# Binder design against Clostridium SecB

The target is preprotein translocase subunit SecB from Clostridium.

Target sequence: MADINSTLRFNNYIVENIEFNTNYNYSGEDKKINFSIDNQCDFEENNFILHLGITIFPEAEKNDYPFTMKVRIVGLFEVDSQEDEKNKVYFAEKNSIAILFPYLRALISVYSSNANIGTVILPPINVLKYLEDKKNNKRQKEKGM

Starting binder sequence: SREEELRELLEFFLVALKSAVKSAKSPREMLQRIAIGYDYYGQFFNKEQKIELIKLAIEEYEKFLERIASQ

A model of the two together, with the target as the first chain:
């Protein structure tokens, strides 16, 4: 399909932001990792920027998590496709997330390890399925489900 | 299905490898991109399948070396 006539070049990524905030009022109760992931693509013809971010333990003081950690990165990509614009954009967004998320995951592990808070290891997350499910849940809520 | 999900994950790993072949600027960078991708995508597969991912990465690394040599 589109992938036989389409290629993607990942040039580089930049760390846009890393935030870590300890919750000194944390009760000490064991908590499962809670996270949210978001993405946004900005196109200029065949060049585009993927913004990819994660928040781990959002609003830690409100939710009694031990800390809140946010990491955002920006990936620089080029797409070469003979498909129409809509299919080119769909291909680029999907595949750039697949390329960039492994870097985001690695940053979380390295930073948490060096921050002396224990290494944060995300469960095996199929990130594209996660983002698709997030879109579907939003549509269901908007329809009054 | 789980089989369809694993097939898609394999395809995305291949996309990452092929993108690296086209854009990596050095053998060190190519190996780093392979390691990053394998560290993430490998966690979805059993031991035998992990070996197959490495074989695929070796094939793409050879293509990368051919590109660099033809510079």
């Amino acid at each position: 399909m589109a992938d036989i006539n389409s290629t993607l070049r990942f040039n580089n990524y930049i760390v846009e932001n890393i935030e870590f905030n300890t919750n000194y009022n944390y009760s000490g109760e064991d908590k499962k990792i809670n996270f949210s992931i978001d993405n946004q693509c900005d196109f200029e013809e065949n060049n585009f920027i993927l913004h990819l971010g994660i928040t781990i333990f959002p609003e830690a003081e409100k939710n009694d998590y031990p800390f809140t950690m946010k990491v955002r990165i920006v990936g620089l990509f080029e797409v070469d496709s003979q498909e129409d614009e809509k299919n080119k954009v769909y291909f680029a967004e999907k595949n750039s997330i697949a390329i960039l998320f492994p870097y985001l995951r690695a940053l979380i592990s390295v930073y948490s390890s060096n921050a002396n808070i224990g290494t944060v290891i995300l469960p095996p997350i199929n990130v594209l399925k996660y983002l698709e499910d997030k879109k579907n849940n939003k549509r269901q809520k908007e329809k009054g489900m | 299905s789980r089989e369809e999900e694993l097939r898609e994950l394999l395809e995305f790993f291949l996309v990452a490898l092929k993108s690296a072949v086209k854009s990596a600027k050095s053998p060190r960078e190519m190996l780093q991109r392979i390691a990053i991708g394998y560290d993430y995508y490998g966690q979805f597969f059993n031991k035998e399948q992990k070996i197959e991912l490495i074989k695929l990465a070796i094939e793409e690394y050879e293509k990368f070396l051919e590109r660099i040599a033809s510079q």

All structures and outcomes here are computed, with no affinity measurements behind them.

## Step 1

The binder's isoleucine 36, in helix 2, is changed to phenylalanine. Ile36 packs against the target's helical Pro102 and Tyr103.

The substitution is predicted to be very damaging. The ring keeps target Tyr103 and reaches Ala106 but leaves Pro102, while binder Lys22 loses target Thr7. The larger side chain probably fits this helix face poorly.

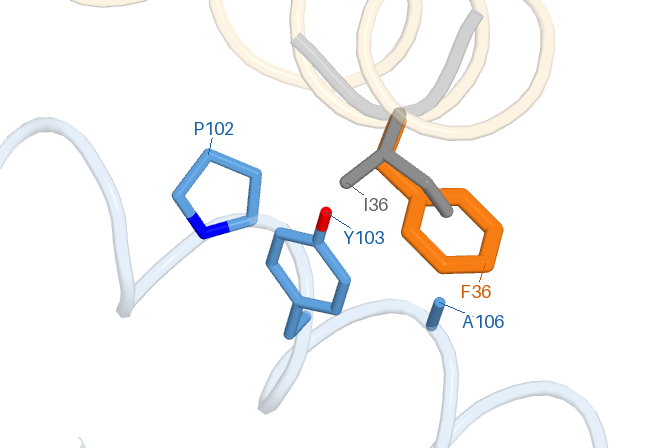
Isoleucine 36 to phenylalanine near target Pro102, Tyr103 and Ala106, with the old side chain gray, the new one orange and target residues blue. Each close-up shows one of several predicted models, with close polar atoms joined by dashes; the text counts only contacts that most of the models share.

## Step 2

Three binder substitutions come together: leucine 9 to glutamate, serine 23 to alanine and glutamine 43 to tryptophan. Leu9 grazes target Asn126, Ser23 meets target Arg9 and hydrogen-bonds to the Phe10 backbone, and Gln43 bonds to target Arg105 while resting on Pro124.

The set is expected to hurt badly. Binder Glu9 finds no stable partner, Ala23 and Trp43 keep only the packing, and hydrogen bonds to target Asn126 and Val127 also disappear. Lost polar contacts may be responsible, but no substitution can be singled out.

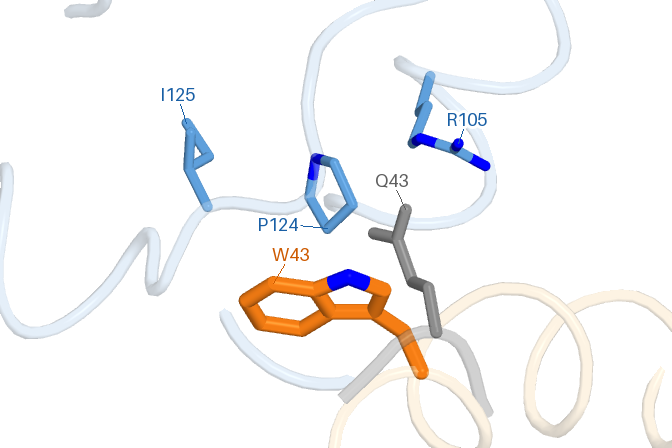
Glutamine 43 to tryptophan, with target Arg105, Pro124 and Ile125.

## Step 3

Binder isoleucine 36, which lies against target Pro102 and Tyr103, becomes tyrosine.

This is computed to be unfavorable, though less so than phenylalanine. Tyrosine keeps both partners and adds target Ala106, but binder Lys22 again loses target Thr7. Either ring may shift the binder enough to outweigh the added contact.

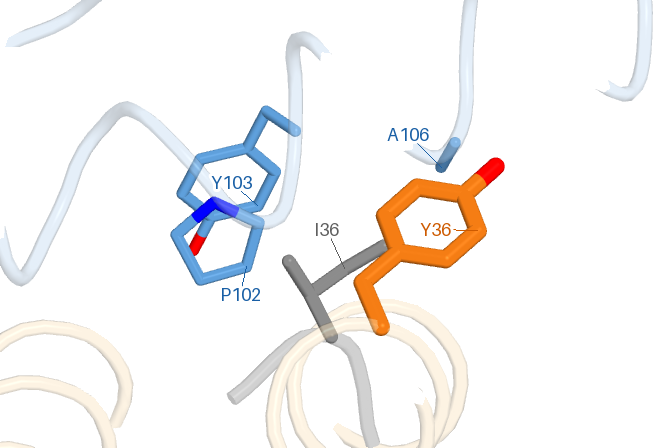
Isoleucine 36 to tyrosine, with target Pro102, Tyr103 and Ala106.

## Step 4

The binder takes glutamate 5 to glutamine, tyrosine 40 to tryptophan and phenylalanine 44 to leucine. Glu5 hydrogen-bonds to target Asn126. Tyr40 packs against target Phe101, Pro102, Arg105 and Ile125 and bonds to the Ile125 and Val127 backbone, while Phe44 covers target Pro124, Ile125 and Asn126.

Together they are predicted to be severely damaging, and the binder cannot be placed reliably. Losing the tyrosine hydroxyl is one plausible cause among the three changes.

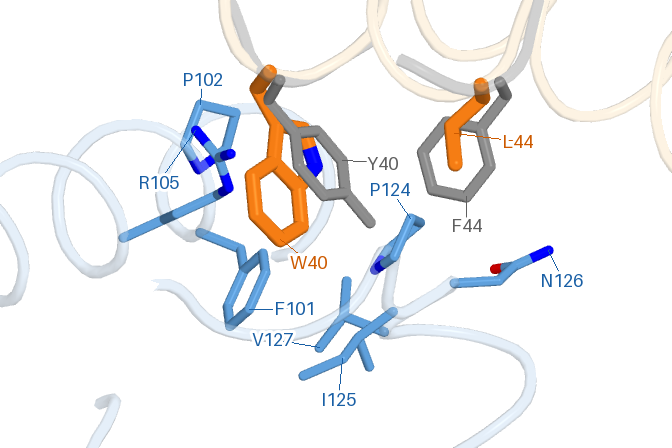
Tyrosine 40 to tryptophan and phenylalanine 44 to leucine, overlaid on the baseline pose near target Phe101, Pro102, Arg105 and Pro124 through Val127.

## Step 5

This step changes binder leucine 9 to methionine, phenylalanine 12 to threonine and isoleucine 36 to valine. Leu9 brushes target Asn126, Phe12 lies across target Lys94, Asn95, Ala98 and Leu128, and Ile36 meets target Pro102 and Tyr103.

The combination is computed to be strongly unfavorable. Binder Met9 packs on target Asn126 and Val36 keeps both partners, but Thr12 reaches only target Ala98. Threonine may be too short here, although its effect is not isolated.

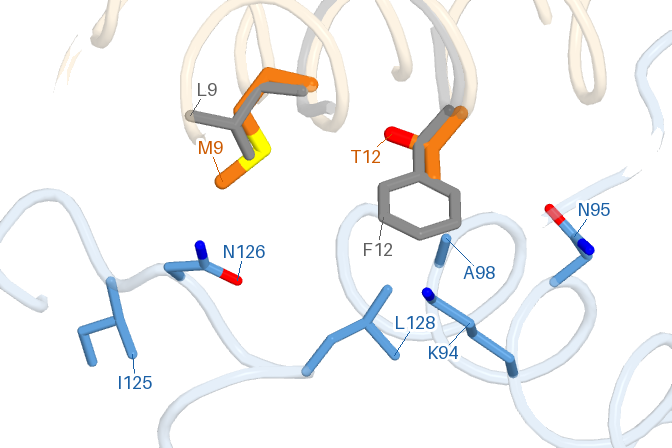
Phenylalanine 12 to threonine and leucine 9 to methionine, with target Lys94, Asn95, Ala98, Asn126 and Leu128.

## Step 6

Leucine 9, in the binder's first helix and only lightly touching target Asn126, is changed to lysine.

The change is expected to hurt greatly, and no dependable binding arrangement emerges. So faint a contact does not explain this; the leucine may support the binder's own fold, or a charge may be unwelcome here.

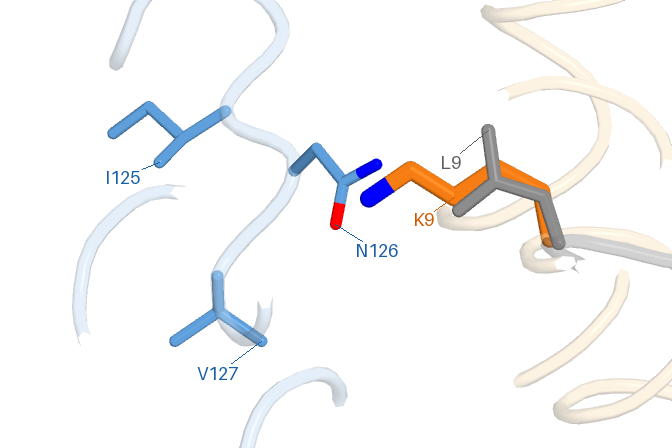
Leucine 9 to lysine, overlaid on the baseline pose beside target Ile125, Asn126 and Val127.

## Step 7

Binder glutamate 5, which hydrogen-bonds to Asn126 in a target loop, becomes methionine.

The substitution is predicted to be highly damaging. Methionine only skims target Asn126, and its inability to replace the carboxylate's hydrogen bond is the likely cost.

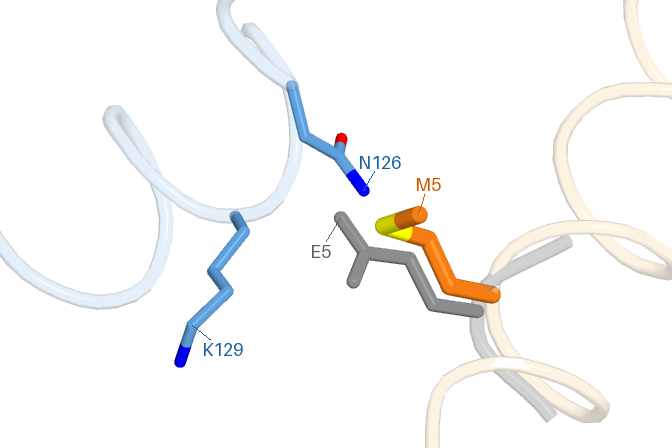
Glutamate 5 to methionine, with target Asn126 and Lys129.

## Step 8

Serine replaces the binder's phenylalanine 44, whose ring rests on target Pro124, Ile125 and Asn126.

This is computed to be very unfavorable, leaving the binder's position uncertain. A small polar side chain presumably cannot cover the loop as the ring does.

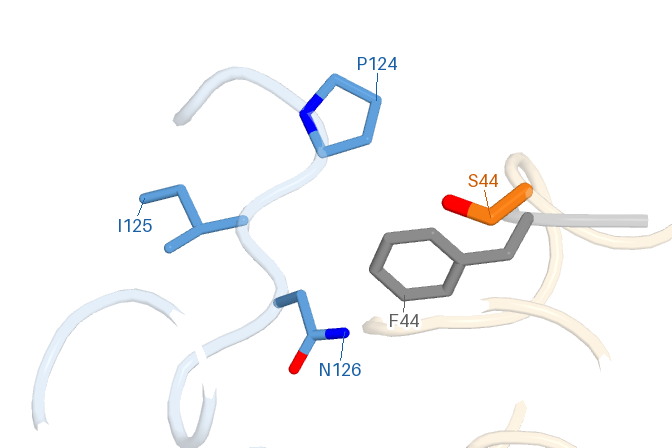
Phenylalanine 44 to serine, overlaid on the baseline pose at target Pro124, Ile125 and Asn126.

## Step 9

Binder glutamine 43 goes to phenylalanine. The glutamine hydrogen-bonds to target Arg105 and packs against Pro124.

This is expected to hurt considerably. The ring packs on both target residues but loses the hydrogen bond, as tryptophan does in step 2. The site seems to need a polar partner for the arginine.

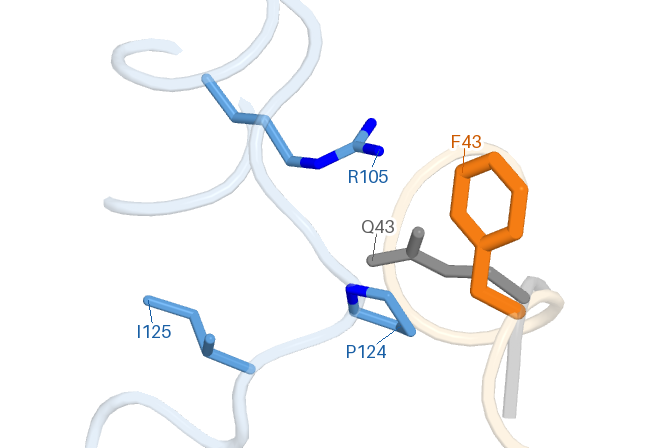
Glutamine 43 to phenylalanine, with target Arg105, Pro124 and Ile125.

## Step 10

Binder phenylalanine 44, spanning target Pro124 through Asn126, is changed to methionine.

The substitution is computed to be strongly unfavorable. Methionine keeps target Pro124 and Ile125 but not Asn126, against which binder Leu9 now packs. Binder Glu5 and Tyr40 lose their bonds to target Asn126 and Val127, respectively. Hydrophobicity alone appears insufficient, and the ring may hold the loop in place for its neighbors.

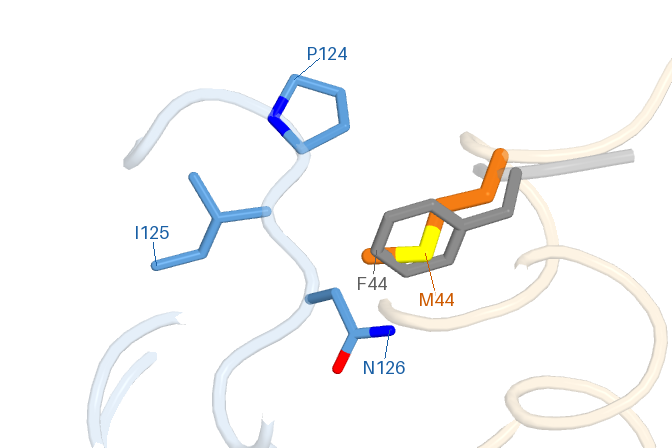
Phenylalanine 44 to methionine, with target Pro124, Ile125 and Asn126.

## Step 11

The binder's second helix takes isoleucine 36 to tyrosine, aspartate 39 to tyrosine and phenylalanine 44 to isoleucine. Ile36 meets target Pro102 and Tyr103, Asp39 forms a salt bridge with target Arg105, and Phe44 covers target Pro124 through Asn126.

The trio is predicted to be very damaging, with no trustworthy model of the complex. It joins an already unfavorable substitution at position 36 to the removal of a charge and of the ring at 44, and each may contribute.

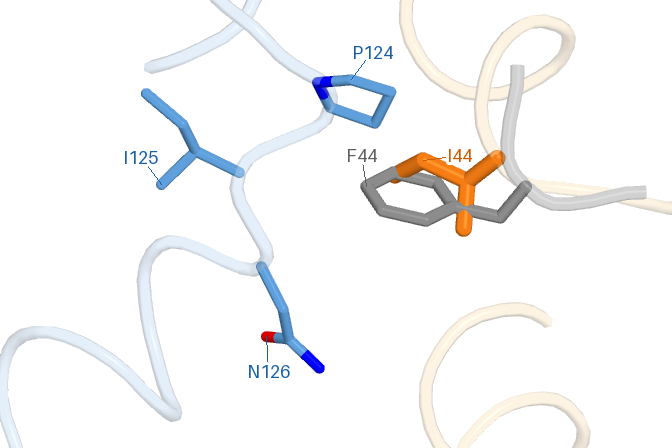
Phenylalanine 44 to isoleucine, overlaid on the baseline pose at target Pro124, Ile125 and Asn126.

## Step 12

Binder glutamate 5, the hydrogen-bond partner of target Asn126, becomes phenylalanine.

The change is expected to hurt severely, and the binder has no well-defined placement. As with methionine, a nonpolar side chain probably cannot stand in for the acid.

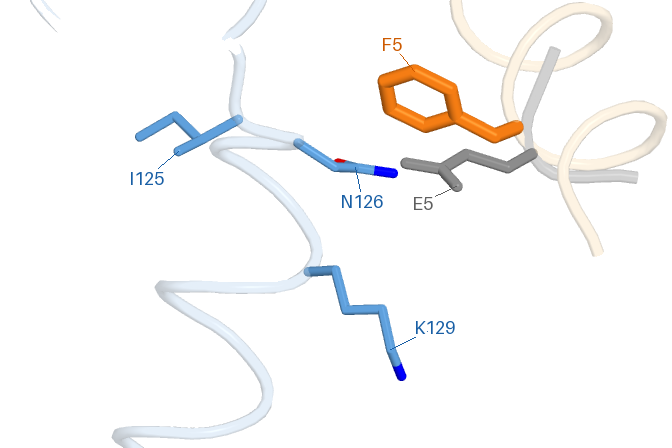
Glutamate 5 to phenylalanine, with target Ile125, Asn126 and Lys129.

## Step 13

The binder substitutions are lysine 22 to phenylalanine, lysine 47 to glutamate and serine 70 to lysine. Lys22 packs on target Thr7 and makes a backbone hydrogen bond to Arg9. The other two, in helix 3, have no lasting target contact.

The set is predicted to be advantageous, and all three carry forward as the new baseline. Binder Phe22 only grazes target Arg9, and Glu47 and Lys70 stay clear of the target. Binder Glu5 gains a salt bridge with target Lys129, Ser19 packs on target Ile99, and Arg33 on target Tyr103. However, binder Ser19 loses its bonds to the target's Leu8 and Phe10 backbone, and Arg33 its bond to Phe10. The binder may settle differently, but credit cannot be assigned to one substitution.

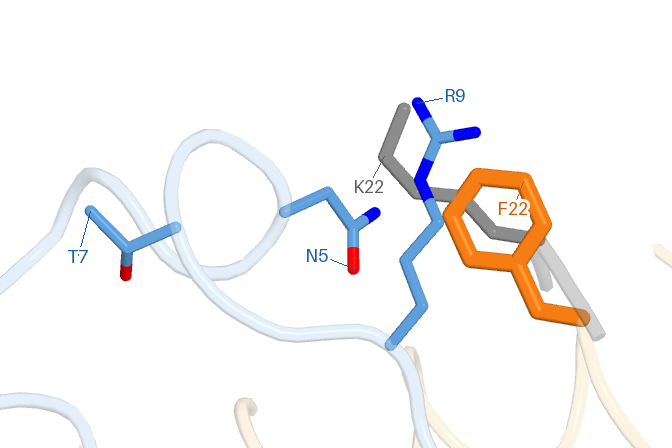
Lysine 22 to phenylalanine, with target Asn5, Thr7 and Arg9.

## Step 14

This step changes binder leucine 9 to threonine, glutamate 11 to arginine and tyrosine 41 to threonine. Leu9 and Glu11 lightly touch target Asn126 and Met1, respectively. Tyr41 bonds to the target's Ala98 backbone and packs on Pro102.

The result is computed to be highly unfavorable, and the docking becomes unreliable. Threonine is probably too short to replace Tyr41, though the other changes could matter as much.

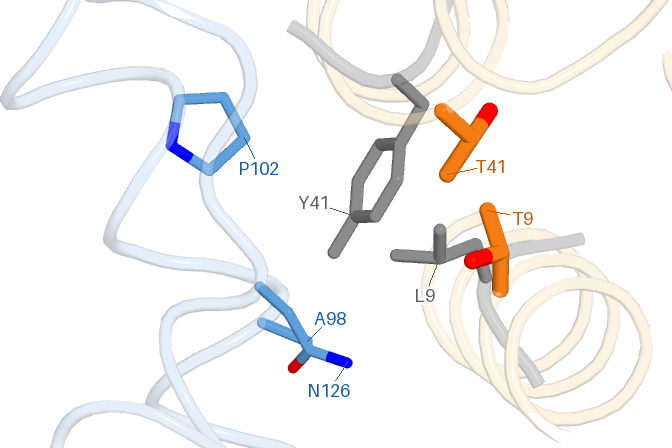
Tyrosine 41 to threonine and leucine 9 to threonine, with target Ala98, Pro102 and Asn126.

## Step 15

Binder phenylalanine 22, in slight contact with target Arg9, becomes tyrosine.

The substitution is predicted to be tolerated, with no clear gain, so the baseline keeps phenylalanine. Tyrosine packs on target Arg9, while binder Arg33, Ile36 and Tyr41 lose packing on target Tyr103, Ala106 and Pro102, respectively. The position seems to have room for either ring.

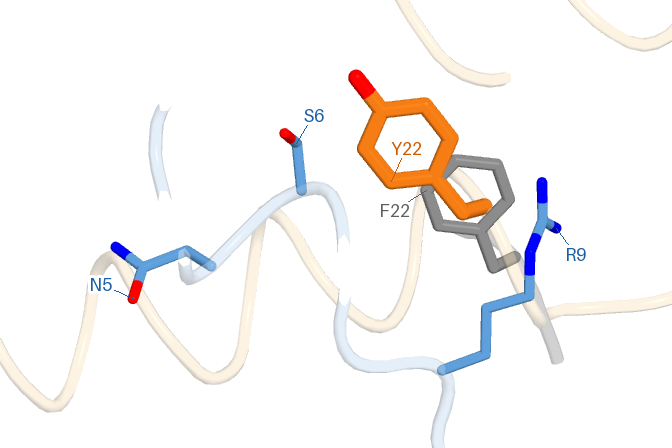
Phenylalanine 22 to tyrosine, with target Asn5, Ser6 and Arg9.

## Step 16

Binder phenylalanine 12, which in this baseline packs against target Ala98 and Leu128, is changed to glutamine.

This is expected to help, and it is kept. Glutamine retains both contacts. Binder Leu9 now packs on target Asn126, Phe22 on target Thr7, and Ser19 regains its bond to the target's Leu8 backbone, while the same three packing contacts as in step 15 are lost. A slimmer side chain that still reaches target Leu128, unlike threonine in step 5, may let helix 1 sit more closely.

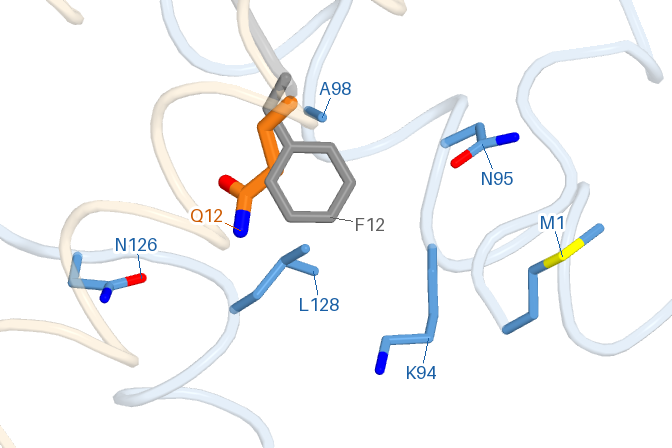
Phenylalanine 12 to glutamine, with target Lys94, Asn95, Ala98, Asn126 and Leu128.

## The resulting design

The best design carries phenylalanine 12 to glutamine, lysine 22 to phenylalanine, lysine 47 to glutamate and serine 70 to lysine. It is predicted to be far better than the start, and its interface is modelled with confidence.

Final binder sequence: SREEELRELLEQFLVALKSAVFSAKSPREMLQRIAIGYDYYGQFFNEEQKIELIKLAIEEYEKFLERIAKQ

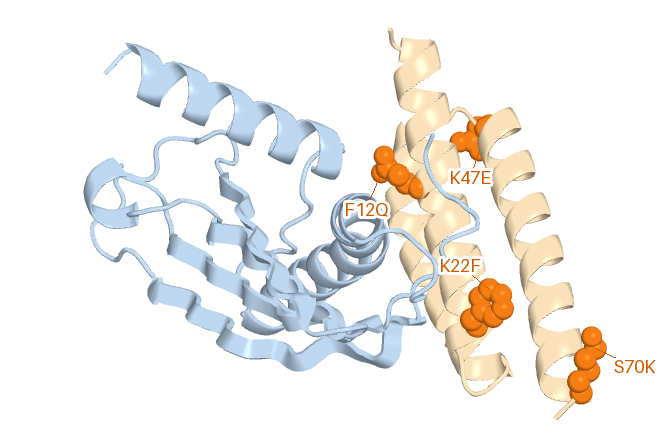
The final complex, with the target pale blue, the binder pale orange and side chains that differ from the start as orange spheres.

## What the target wants

Along the target's loop from Pro124 to Asn126, the predictions favor a phenylalanine ring at binder position 44, glutamate at 5 for hydrogen bonding and leucine at 9. Target Arg105 is met by binder Gln43 and Asp39, while binder Tyr40 and Tyr41 bond to target backbone. Of these four, only Gln43 is tested alone.

Against the target's Pro102 and Tyr103, binder position 36 does better with isoleucine than with a ring. Position 12 favors glutamine over phenylalanine, and position 22 accepts phenylalanine or tyrosine. Binder Ser19, Ser23 and Arg33 add hydrogen bonds to the target backbone at Leu8 and Phe10.

The predictions argue against nonpolar replacements at binder positions 5 and 43, lysine at 9, aromatic bulk at 36 and giving up the ring at 44.